The starting design is an antibody Fv modelled against a CopG family transcriptional regulator from Gammaproteobacteria.

Target: MKRLKCLLSALLLASSMTTVAGEAAADKEMTVYRSPTCGCCGKWIAHVKHNHFAIKDIVSDDMQAVKQKFGVPSELSSCHTAIVDGYVIEGHVPAADIEKLLKTKPNVVGISAPGMPMGSPGMEMGGRQDDYTVVSFDKDGKAQVFSEHKAGQ

Starting design: VH: EVQLVQSGAEVKKPGDSLKISCKGSGYTFTDYYIGWVRQKPGKGLEWMGIIFPKFLIKRYSPSSLGQVSISVDKSISTAYLQWSSLKASDTAMYYCARAKSVKSKGRFSWFEDYWGQGTLVTVSS VL: QSVLTQPPSVSAAPGQKVTISCSGSNSYIGLGYVSWYQQLPETAPKLLIYENNKRFSGIPDRFSGSKSGTSATLGITGLQTGDEADYYCGTVDVNTNDAVFGTGTKVTVL

Structure prediction before any mutation:
Amino acid sequence: MKRLKCLLSALLLASSMTTVAGEAAADKEMTVYRSPTCGCCGKWIAHVKHNHFAIKDIVSDDMQAVKQKFGVPSELSSCHTAIVDGYVIEGHVPAADIEKLLKTKPNVVGISAPGMPMGSPGMEMGGRQDDYTVVSFDKDGKAQVFSEHKAGQ
Amino acid sequence: EVQLVQSGAEVKKPGDSLKISCKGSGYTFTDYYIGWVRQKPGKGLEWMGIIFPKFLIKRYSPSSLGQVSISVDKSISTAYLQWSSLKASDTAMYYCARAKSVKSKGRFSWFEDYWGQGTLVTVSS
Amino acid sequence: QSVLTQPPSVSAAPGQKVTISCSGSNSYIGLGYVSWYQQLPETAPKLLIYENNKRFSGIPDRFSGSKSGTSATLGITGLQTGDEADYYCGTVDVNTNDAVFGTGTKVTVL
């Protein structure tokens, strides 16, 4: 009687251990919202996939509603909006800045590369690069410099 | 009084580089956008791009993206428009303008409230 | 194809009224904020109207703006010889944040 109950309990634990082991190998999930007409988003998605994010790609006909729902200030908006670990990633943000955000866990809503800065990931226009800034924003829409990207760096 | 003073007229050849300037005064330079507007001979106004100096937020028109670079030097309240290689089709009047944002009910828009005098760029072989 | 379409020209005698239309999409005009600019000959543009119907500082009240559906209108009453200029509408697309100017309208005072 005790041996049969212990064997059944061991089988249930073995099943639980096999399901837990599977999750430890997964890339961190990122949900990306984009319009049907966003031509540059694909290159950025490839950049973040290369940097170990698993992408859930959602096409939306109403990106304004998506940005309002996630608290993206309109002046900091870009072509696409992504969510990872409860943080908002707005636009063509370099994977290194996303990694810095997730490591430091600041008290912000998210970070943005507003517009489509030339030379940002997915915006490599014939090797040209502008200086640009990634900004953080809080629940009140207050922005601060998060990182600076100089041309040729 | 708000003023935008642009650099003088330029006569260039195809393939030349060029950087034209727009110096703002009479306001807090980092609180407003600066836009660049092109007007080809006998044609209308064409928006090229806009920059917010405080955070280097840049937006380019589809026709300007990859063709020009917009930048600022905040220490001297100056915006720039720059070409690495001019074409004859770049012959135009170039205006800078201060832009004020419209922030109403989650919509982002702007309008150009004060304009520079223009910089005439002539590119001929 | 221009995003914002204006008539190429309008004309009237001094003292009369002219109207200038600006037609576009819902994302540029219907949901957008329309501005109007005057460009006198050989000069930089000057802001007349912003946020559809607000006059900029120093602009006389004979200039007015309105918007209905996907069409915006600049009205000029009491037309003066000094109003002979090119007039442009401008707006920003609410979805892409791309800005555009209209095709422009030449006002001639007869």

All structures and outcomes described here are computed, and none is measured. Binder residues are marked HC (heavy chain) or LC (light chain), and unmarked residues belong to the target. Numbering runs sequentially along each chain and follows no antibody convention.

The Fv rests mainly on CDR-H2 and the adjoining framework. HC Phe55 lies against Val135, Ala143 and Val145, HC Ile57 meets Pro114, and HC Tyr60 and HC Leu65 contact Met118 and Met123, respectively. Salt bridges join HC Lys58 to Asp130 and HC Lys103 to Glu75, while LC Asn97 hydrogen-bonds to Ser77. Each candidate is made from, and compared with, the best design so far, called the incumbent.

## Candidate 1

Glutamate in place of HC Asp31 accompanies arginine in place of HC Lys58. The aspartate has no lasting target contact, whereas the lysine packs and pairs with Asp130 and hydrogen-bonds to the Asp131 backbone. Carrying both substitutions, the binder is improved in predicted binding and becomes the incumbent.

HC Arg58 repeats the lysine's contacts, HC Glu31 remains unengaged, and framework hydrogen bonds to Arg128 and Asp130 disappear. These contacts do not explain the gain.

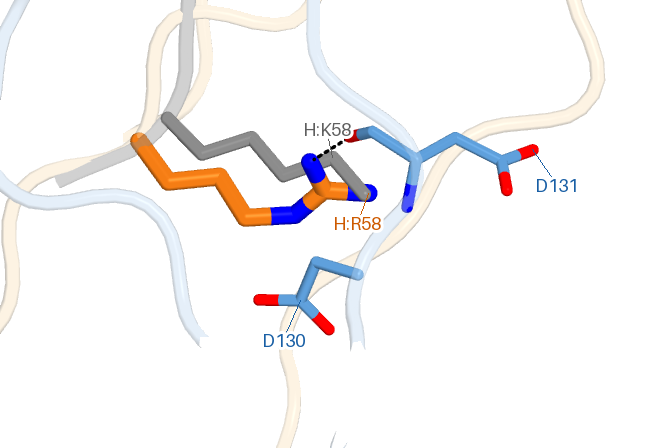
Arginine (orange, new) in place of HC Lys58 (gray, old), with target residues Asp130 and Asp131 (blue). Here and below, any dashes link polar atoms that lie close in one sampled model; a bond that most other predictions lack is treated as absent in the text.

## Candidate 2

This candidate has leucine in place of LC Asp98, a CDR-L3 residue with no stable partner on the target. The substitution is a predicted gain for binding and is carried forward.

The leucine finds no partner either, although HC Tyr33 now rests against Glu75. Removing a negative charge may suit a site rich in acidic residues.

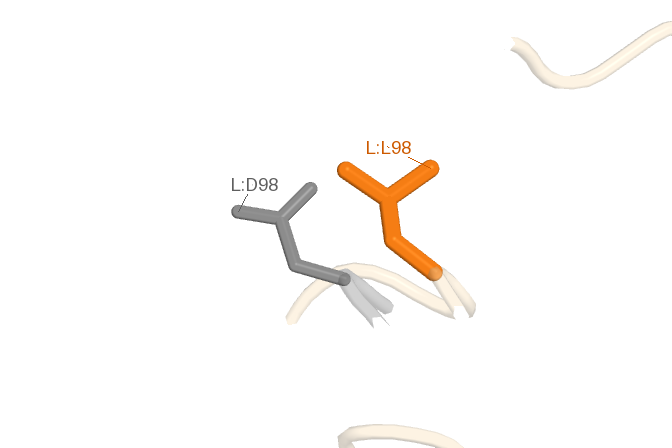
Leucine in place of LC Asp98, with no target residue near enough to draw.

## Candidate 3

Tryptophan in place of HC Ile57, which contacts Pro114, is paired with serine in place of LC Val94, which grazes Gln64. According to the prediction, the pair makes the binder far worse at holding the target, and the incumbent stays.

The tryptophan spreads across Glu75, Leu76, Pro114 and Val135, while HC Phe55 loses Ala143 and Gln144. The serine still only grazes Gln64. The bulky indole may crowd its neighbours, though the serine's effect cannot be separated.

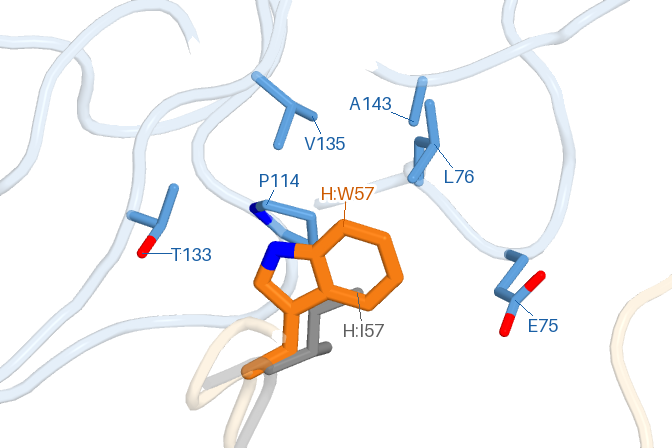
Tryptophan in place of HC Ile57, with Glu75, Leu76, Pro114, Thr133, Val135 and Ala143.

## Candidate 4

Asparagine stands in place of HC Ile57, and leucine in place of HC Phe108. The isoleucine touches Pro114, and the phenylalanine lies on the helical residues Ser74 and Glu75. The change seems to hurt modelled binding greatly and is dropped.

The pose shifts. Both new residues keep the old partners, and the asparagine adds a hydrogen bond to the Glu75 backbone, but HC Tyr33, HC Arg59 and HC Lys103 each lose a Glu75 interaction. Either altered shape could unsettle the fit around this helix.

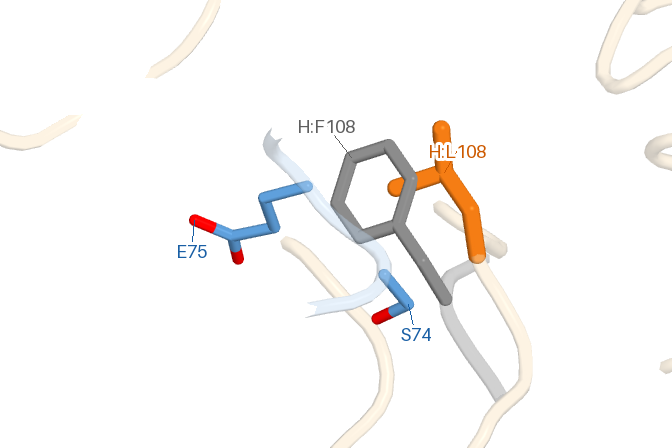
Leucine in place of HC Phe108, with Ser74 and Glu75.

## Candidate 5

Phenylalanine in place of HC Tyr33 comes with isoleucine in place of HC Phe55. The tyrosine touches and hydrogen-bonds to Glu75, while HC Phe55 covers Val135, Ala143, Gln144 and Val145 and bonds to Thr133 through its backbone. With this pair, predicted binding is severely impaired relative to the incumbent, which is retained.

HC Phe33, lacking the hydroxyl, leaves Glu75, and HC Ile55 keeps only Thr133 and Val135. The shorter, branched side chain probably covers this largely nonpolar patch poorly, although both losses may contribute.

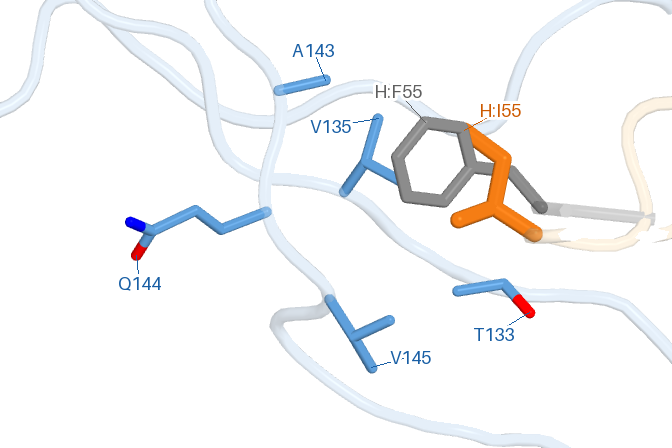
Isoleucine in place of HC Phe55, with Thr133, Val135, Ala143, Gln144 and Val145.

## Candidate 6

The substitutions are lysine in place of HC Gly106 and leucine in place of LC Val94, residues that merely brush Ser74 and Gln64, respectively. The pair is computed to be binding-neutral and is not adopted.

The lysine's backbone hydrogen-bonds to Ser74 and the leucine settles against Gln64, but HC Lys103 loses its packing and salt bridge with Glu75. Gains and losses plausibly cancel.

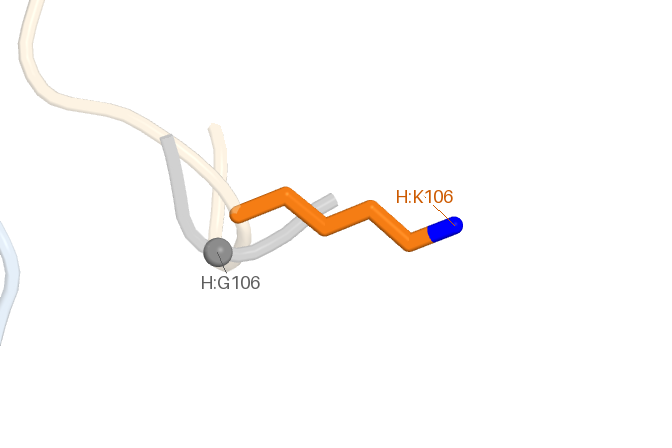
Lysine in place of HC Gly106, with no target residue within drawing range.

## Candidate 7

Here glycine is in place of LC Ala99, which makes no persistent target contact. The prediction leaves the binder no better or worse at holding the target, so alanine stays.

The glycine is equally unengaged, suggesting that the methyl group matters little. Packing of HC Leu65 on Met118 and of HC Lys103 on Glu75 lapses without evident cost.

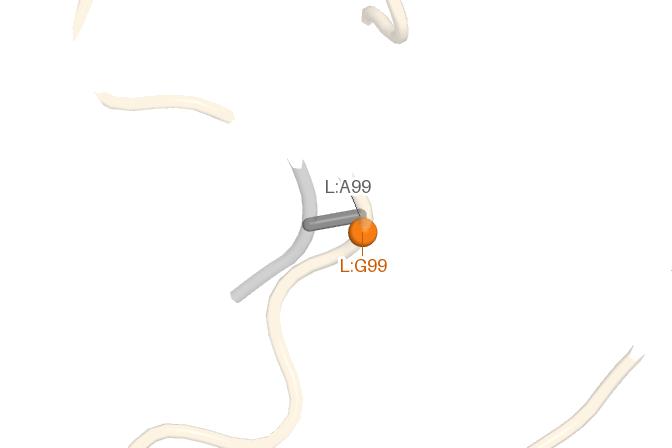
Glycine in place of LC Ala99, with no target residue close enough to show.

## Candidate 8

Asparagine in place of HC Tyr33 is combined with glutamine in place of HC Arg59. The tyrosine engages Glu75, and the arginine hydrogen-bonds to the backbones of Glu75 and Ser77. The change seems to do nothing appreciable to predicted binding, and the incumbent stands.

HC Asn33 disengages, and HC Gln59 only skims Ser77, Gly115 and Met116. In a shifted pose, HC Phe55 loses Thr133, Gln144 and Val145, but HC Arg58 and HC Tyr60 reach Met116 and HC Leu65 reaches Met123. These methionine contacts may compensate.

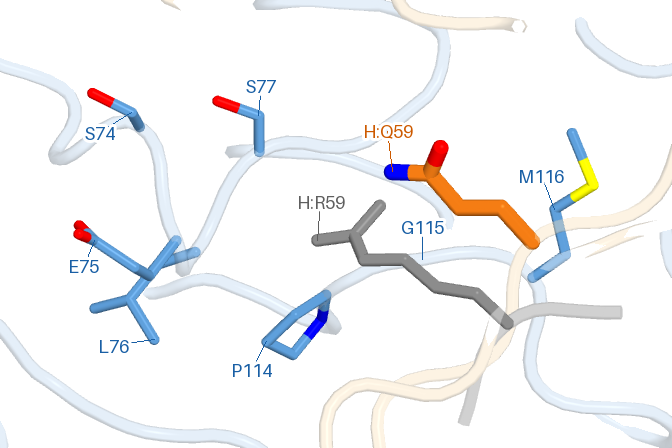
Glutamine in place of HC Arg59, with Ser74 to Ser77 and Pro114 to Met116.

## Candidate 9

This candidate carries tyrosine in place of HC Phe55, on the patch around Ala143, and glycine in place of HC Arg58, the partner of Asp130 and Asp131. It is impaired in modelled binding relative to the incumbent and is set aside.

The tyrosine retains most of the patch and adds a hydrogen bond to the Ala143 backbone. The glycine gives up both aspartates and only brushes Pro114, Gly115 and Met116. Losing the side chain against Asp130 is the likelier cause, though it is not tested alone.

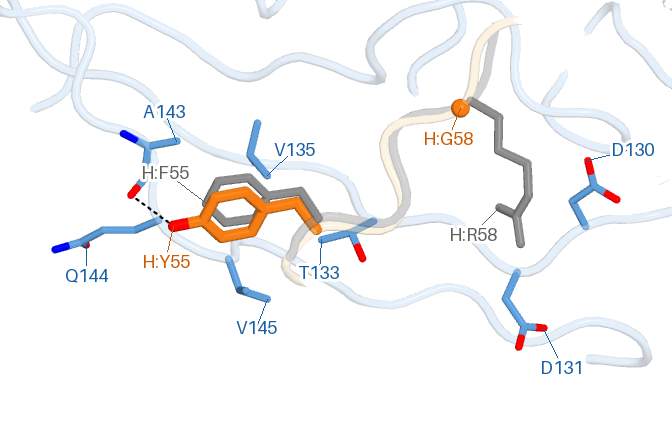
Tyrosine in place of HC Phe55 and glycine in place of HC Arg58, with Asp130, Asp131, Thr133, Val135 and Ala143 to Val145.

## Candidate 10

Histidine is placed in CDR-H2 in place of HC Phe52, which has only marginal contact with Glu75. The substitution is binding-neutral in the prediction and is not kept.

Histidine touches Glu75 just as lightly, so the position appears to accept either ring in this pose.

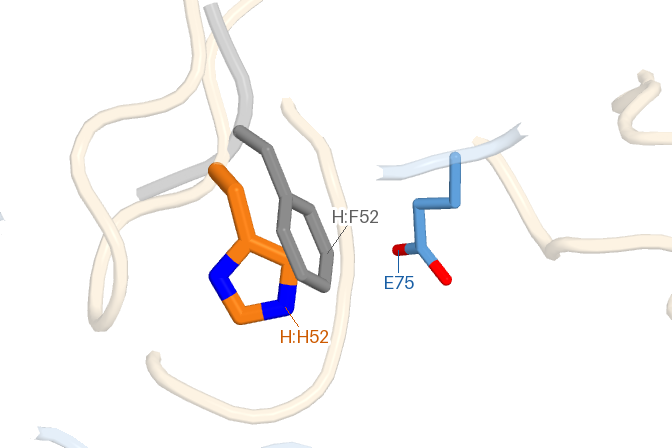
Histidine in place of HC Phe52, with Glu75.

## Candidate 11

Isoleucine in place of HC Arg58, which holds Asp130 and Asp131, accompanies arginine in place of HC Ser104, which has no regular partner. According to the prediction, the binder holds the target about as well as before, and the incumbent remains.

HC Ile58 packs against Asp130 without the salt bridge or the Asp131 hydrogen bond, and HC Arg104 stays free. Packing at HC position 58 may therefore matter more than charge, although a regained hydrogen bond from HC Ser84 to Arg128 could offset the loss.

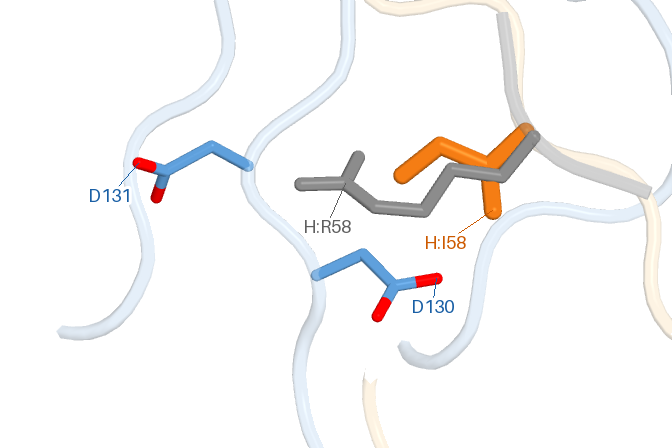
Isoleucine in place of HC Arg58, with Asp130 and Asp131.

## Candidate 12

Threonine in place of HC Ile57, which contacts Pro114, is paired with tyrosine in place of HC Trp110, which has no sustained target contact. The change seems to help predicted binding, and this candidate becomes the incumbent.

The threonine keeps Pro114, packs against Glu75 and hydrogen-bonds to its backbone, while HC Tyr110 remains unengaged. The pose shifts, bringing HC Phe52 onto Glu75 and moving HC Phe55 from Thr133 and Val135 to Glu75 and Leu76. HC Tyr33 loses its hydrogen bond. Threonine plausibly suits the site by adding a hydroxyl while preserving isoleucine's beta branch, but an indirect effect of the tyrosine cannot be excluded.

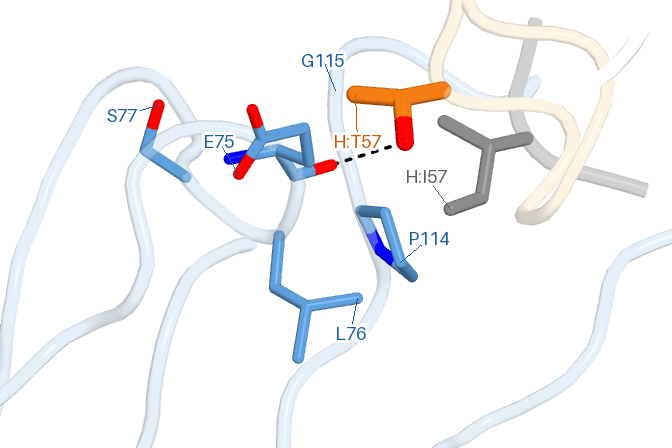
Threonine in place of HC Ile57, with Glu75, Leu76, Ser77, Pro114 and Gly115.

## Candidate 13

Tyrosine stands in place of HC Thr57, which engages Glu75 and Pro114. Leucine stands in place of HC Phe108, which now touches Ser74 and bonds through its backbone to Gln64. Carrying both, the binder is greatly impaired in predicted binding, and neither is kept.

The tyrosine lies on Pro114 and Gly115 but loses Glu75, and the leucine retains only Ser74. HC Arg59 also loses its hydrogen bonds to Ser74 and Ser77. A ring may be too large at HC position 57, but the leucine is shared with candidate 4 and could underlie both losses.

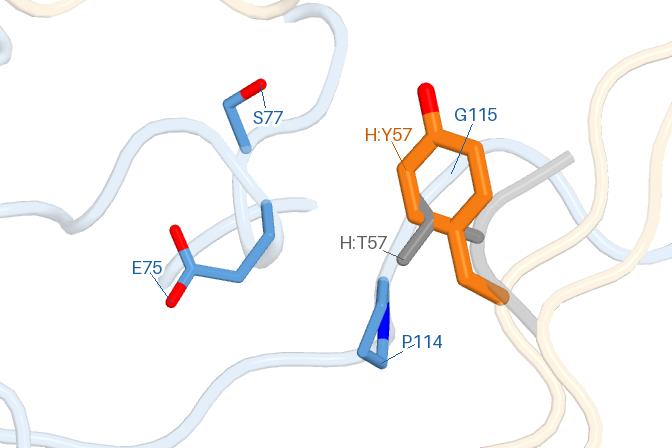
Tyrosine in place of HC Thr57, with Glu75, Ser77, Pro114 and Gly115.

## Candidate 14

Methionine in place of HC Phe55, now against Glu75, Leu76 and Ala143, comes with lysine in place of LC Leu31, which grazes Asp62. The pair is predicted to be binding-neutral, leaving the incumbent as it is.

The methionine keeps only Leu76, while the lysine forms a salt bridge with Asp62. The new charge pair may balance the reduced packing.

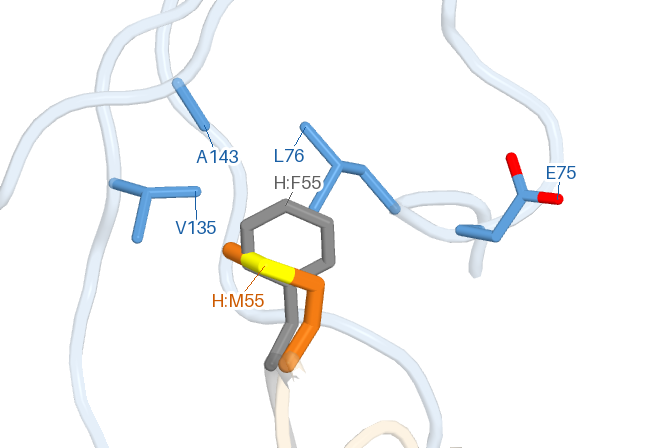
Methionine in place of HC Phe55, with Glu75, Leu76, Val135 and Ala143.

## Candidate 15

Glycine in place of HC Arg107, which forms a salt bridge with Asp62, is combined with tryptophan in place of LC Leu98, which now rests on Met116. According to the prediction, the pair makes the binder much worse at holding the target, and it is discarded.

The glycine scarcely reaches Ser74, and the tryptophan only skims Met116. HC Phe52 loses Glu75, and HC Phe55 trades Glu75 and Leu76 for Val135. The missing salt bridge, a more flexible loop or a poorly fitting indole could each be responsible.

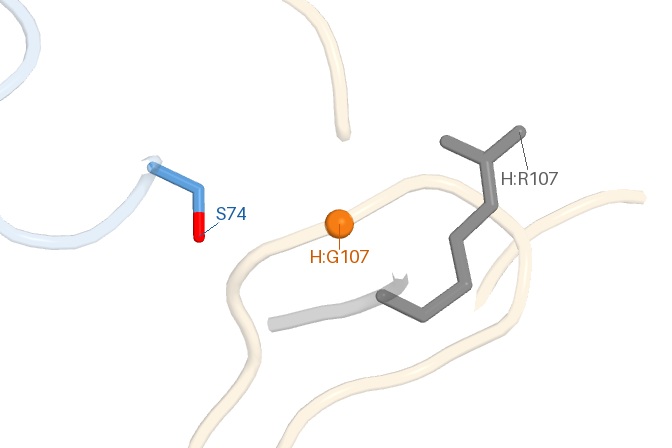
Glycine in place of HC Arg107, with Ser74 and with the old binder superposed on the new pose.

## Final design and target preferences

The overall best is candidate 12, whose predicted binding is far better than the starting design's and whose interface is modelled with confidence. It carries HC Glu31, HC Thr57, HC Arg58, HC Tyr110 and LC Leu98.

Final design: VH: EVQLVQSGAEVKKPGDSLKISCKGSGYTFTEYYIGWVRQKPGKGLEWMGIIFPKFLTRRYSPSSLGQVSISVDKSISTAYLQWSSLKASDTAMYYCARAKSVKSKGRFSYFEDYWGQGTLVTVSS VL: QSVLTQPPSVSAAPGQKVTISCSGSNSYIGLGYVSWYQQLPETAPKLLIYENNKRFSGIPDRFSGSKSGTSATLGITGLQTGDEADYYCGTVDVNTNLAVFGTGTKVTVL

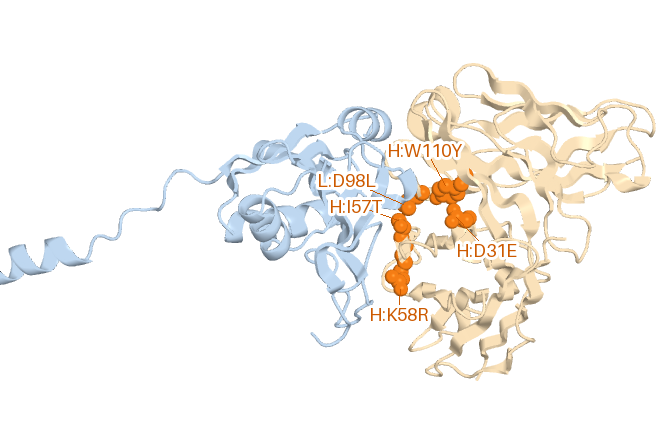
The final complex, with the target pale blue, the binder pale orange and side chains that differ from the start as orange spheres.

The predictions favor an interface centred on CDR-H2, between the Ser74 to Leu76 helix and the loops bearing Pro114 and Asp130. Because most substitutions come in pairs, preferences at individual positions are inferences. HC position 57 appears to need a compact, beta-branched residue, with threonine able to bond to the Glu75 backbone. HC position 58 appears to need a side chain that packs against Asp130, with arginine retained and isoleucine tolerated. Phenylalanine suits HC positions 55 and 108, although methionine at the former is tolerated alongside a new salt bridge.

Around this core, the favored model places HC Tyr60, HC Leu65 and LC Leu98 against the target's loop methionines, and pairs HC Lys103 and HC Arg107 with Glu75 and Asp62. LC Asn95 and LC Asn97 supply hydrogen bonds along Asp61 to Gln64. Leucine in place of LC Asp98 is the only predicted gain traced to a single substitution.

The predictions disfavor combinations containing tryptophan, tyrosine or asparagine at HC position 57, leucine at HC position 108, isoleucine at HC position 55, glycine at HC position 58 or 107, or tryptophan at LC position 98. They also give little reason to add a local contact at the cost of those around it.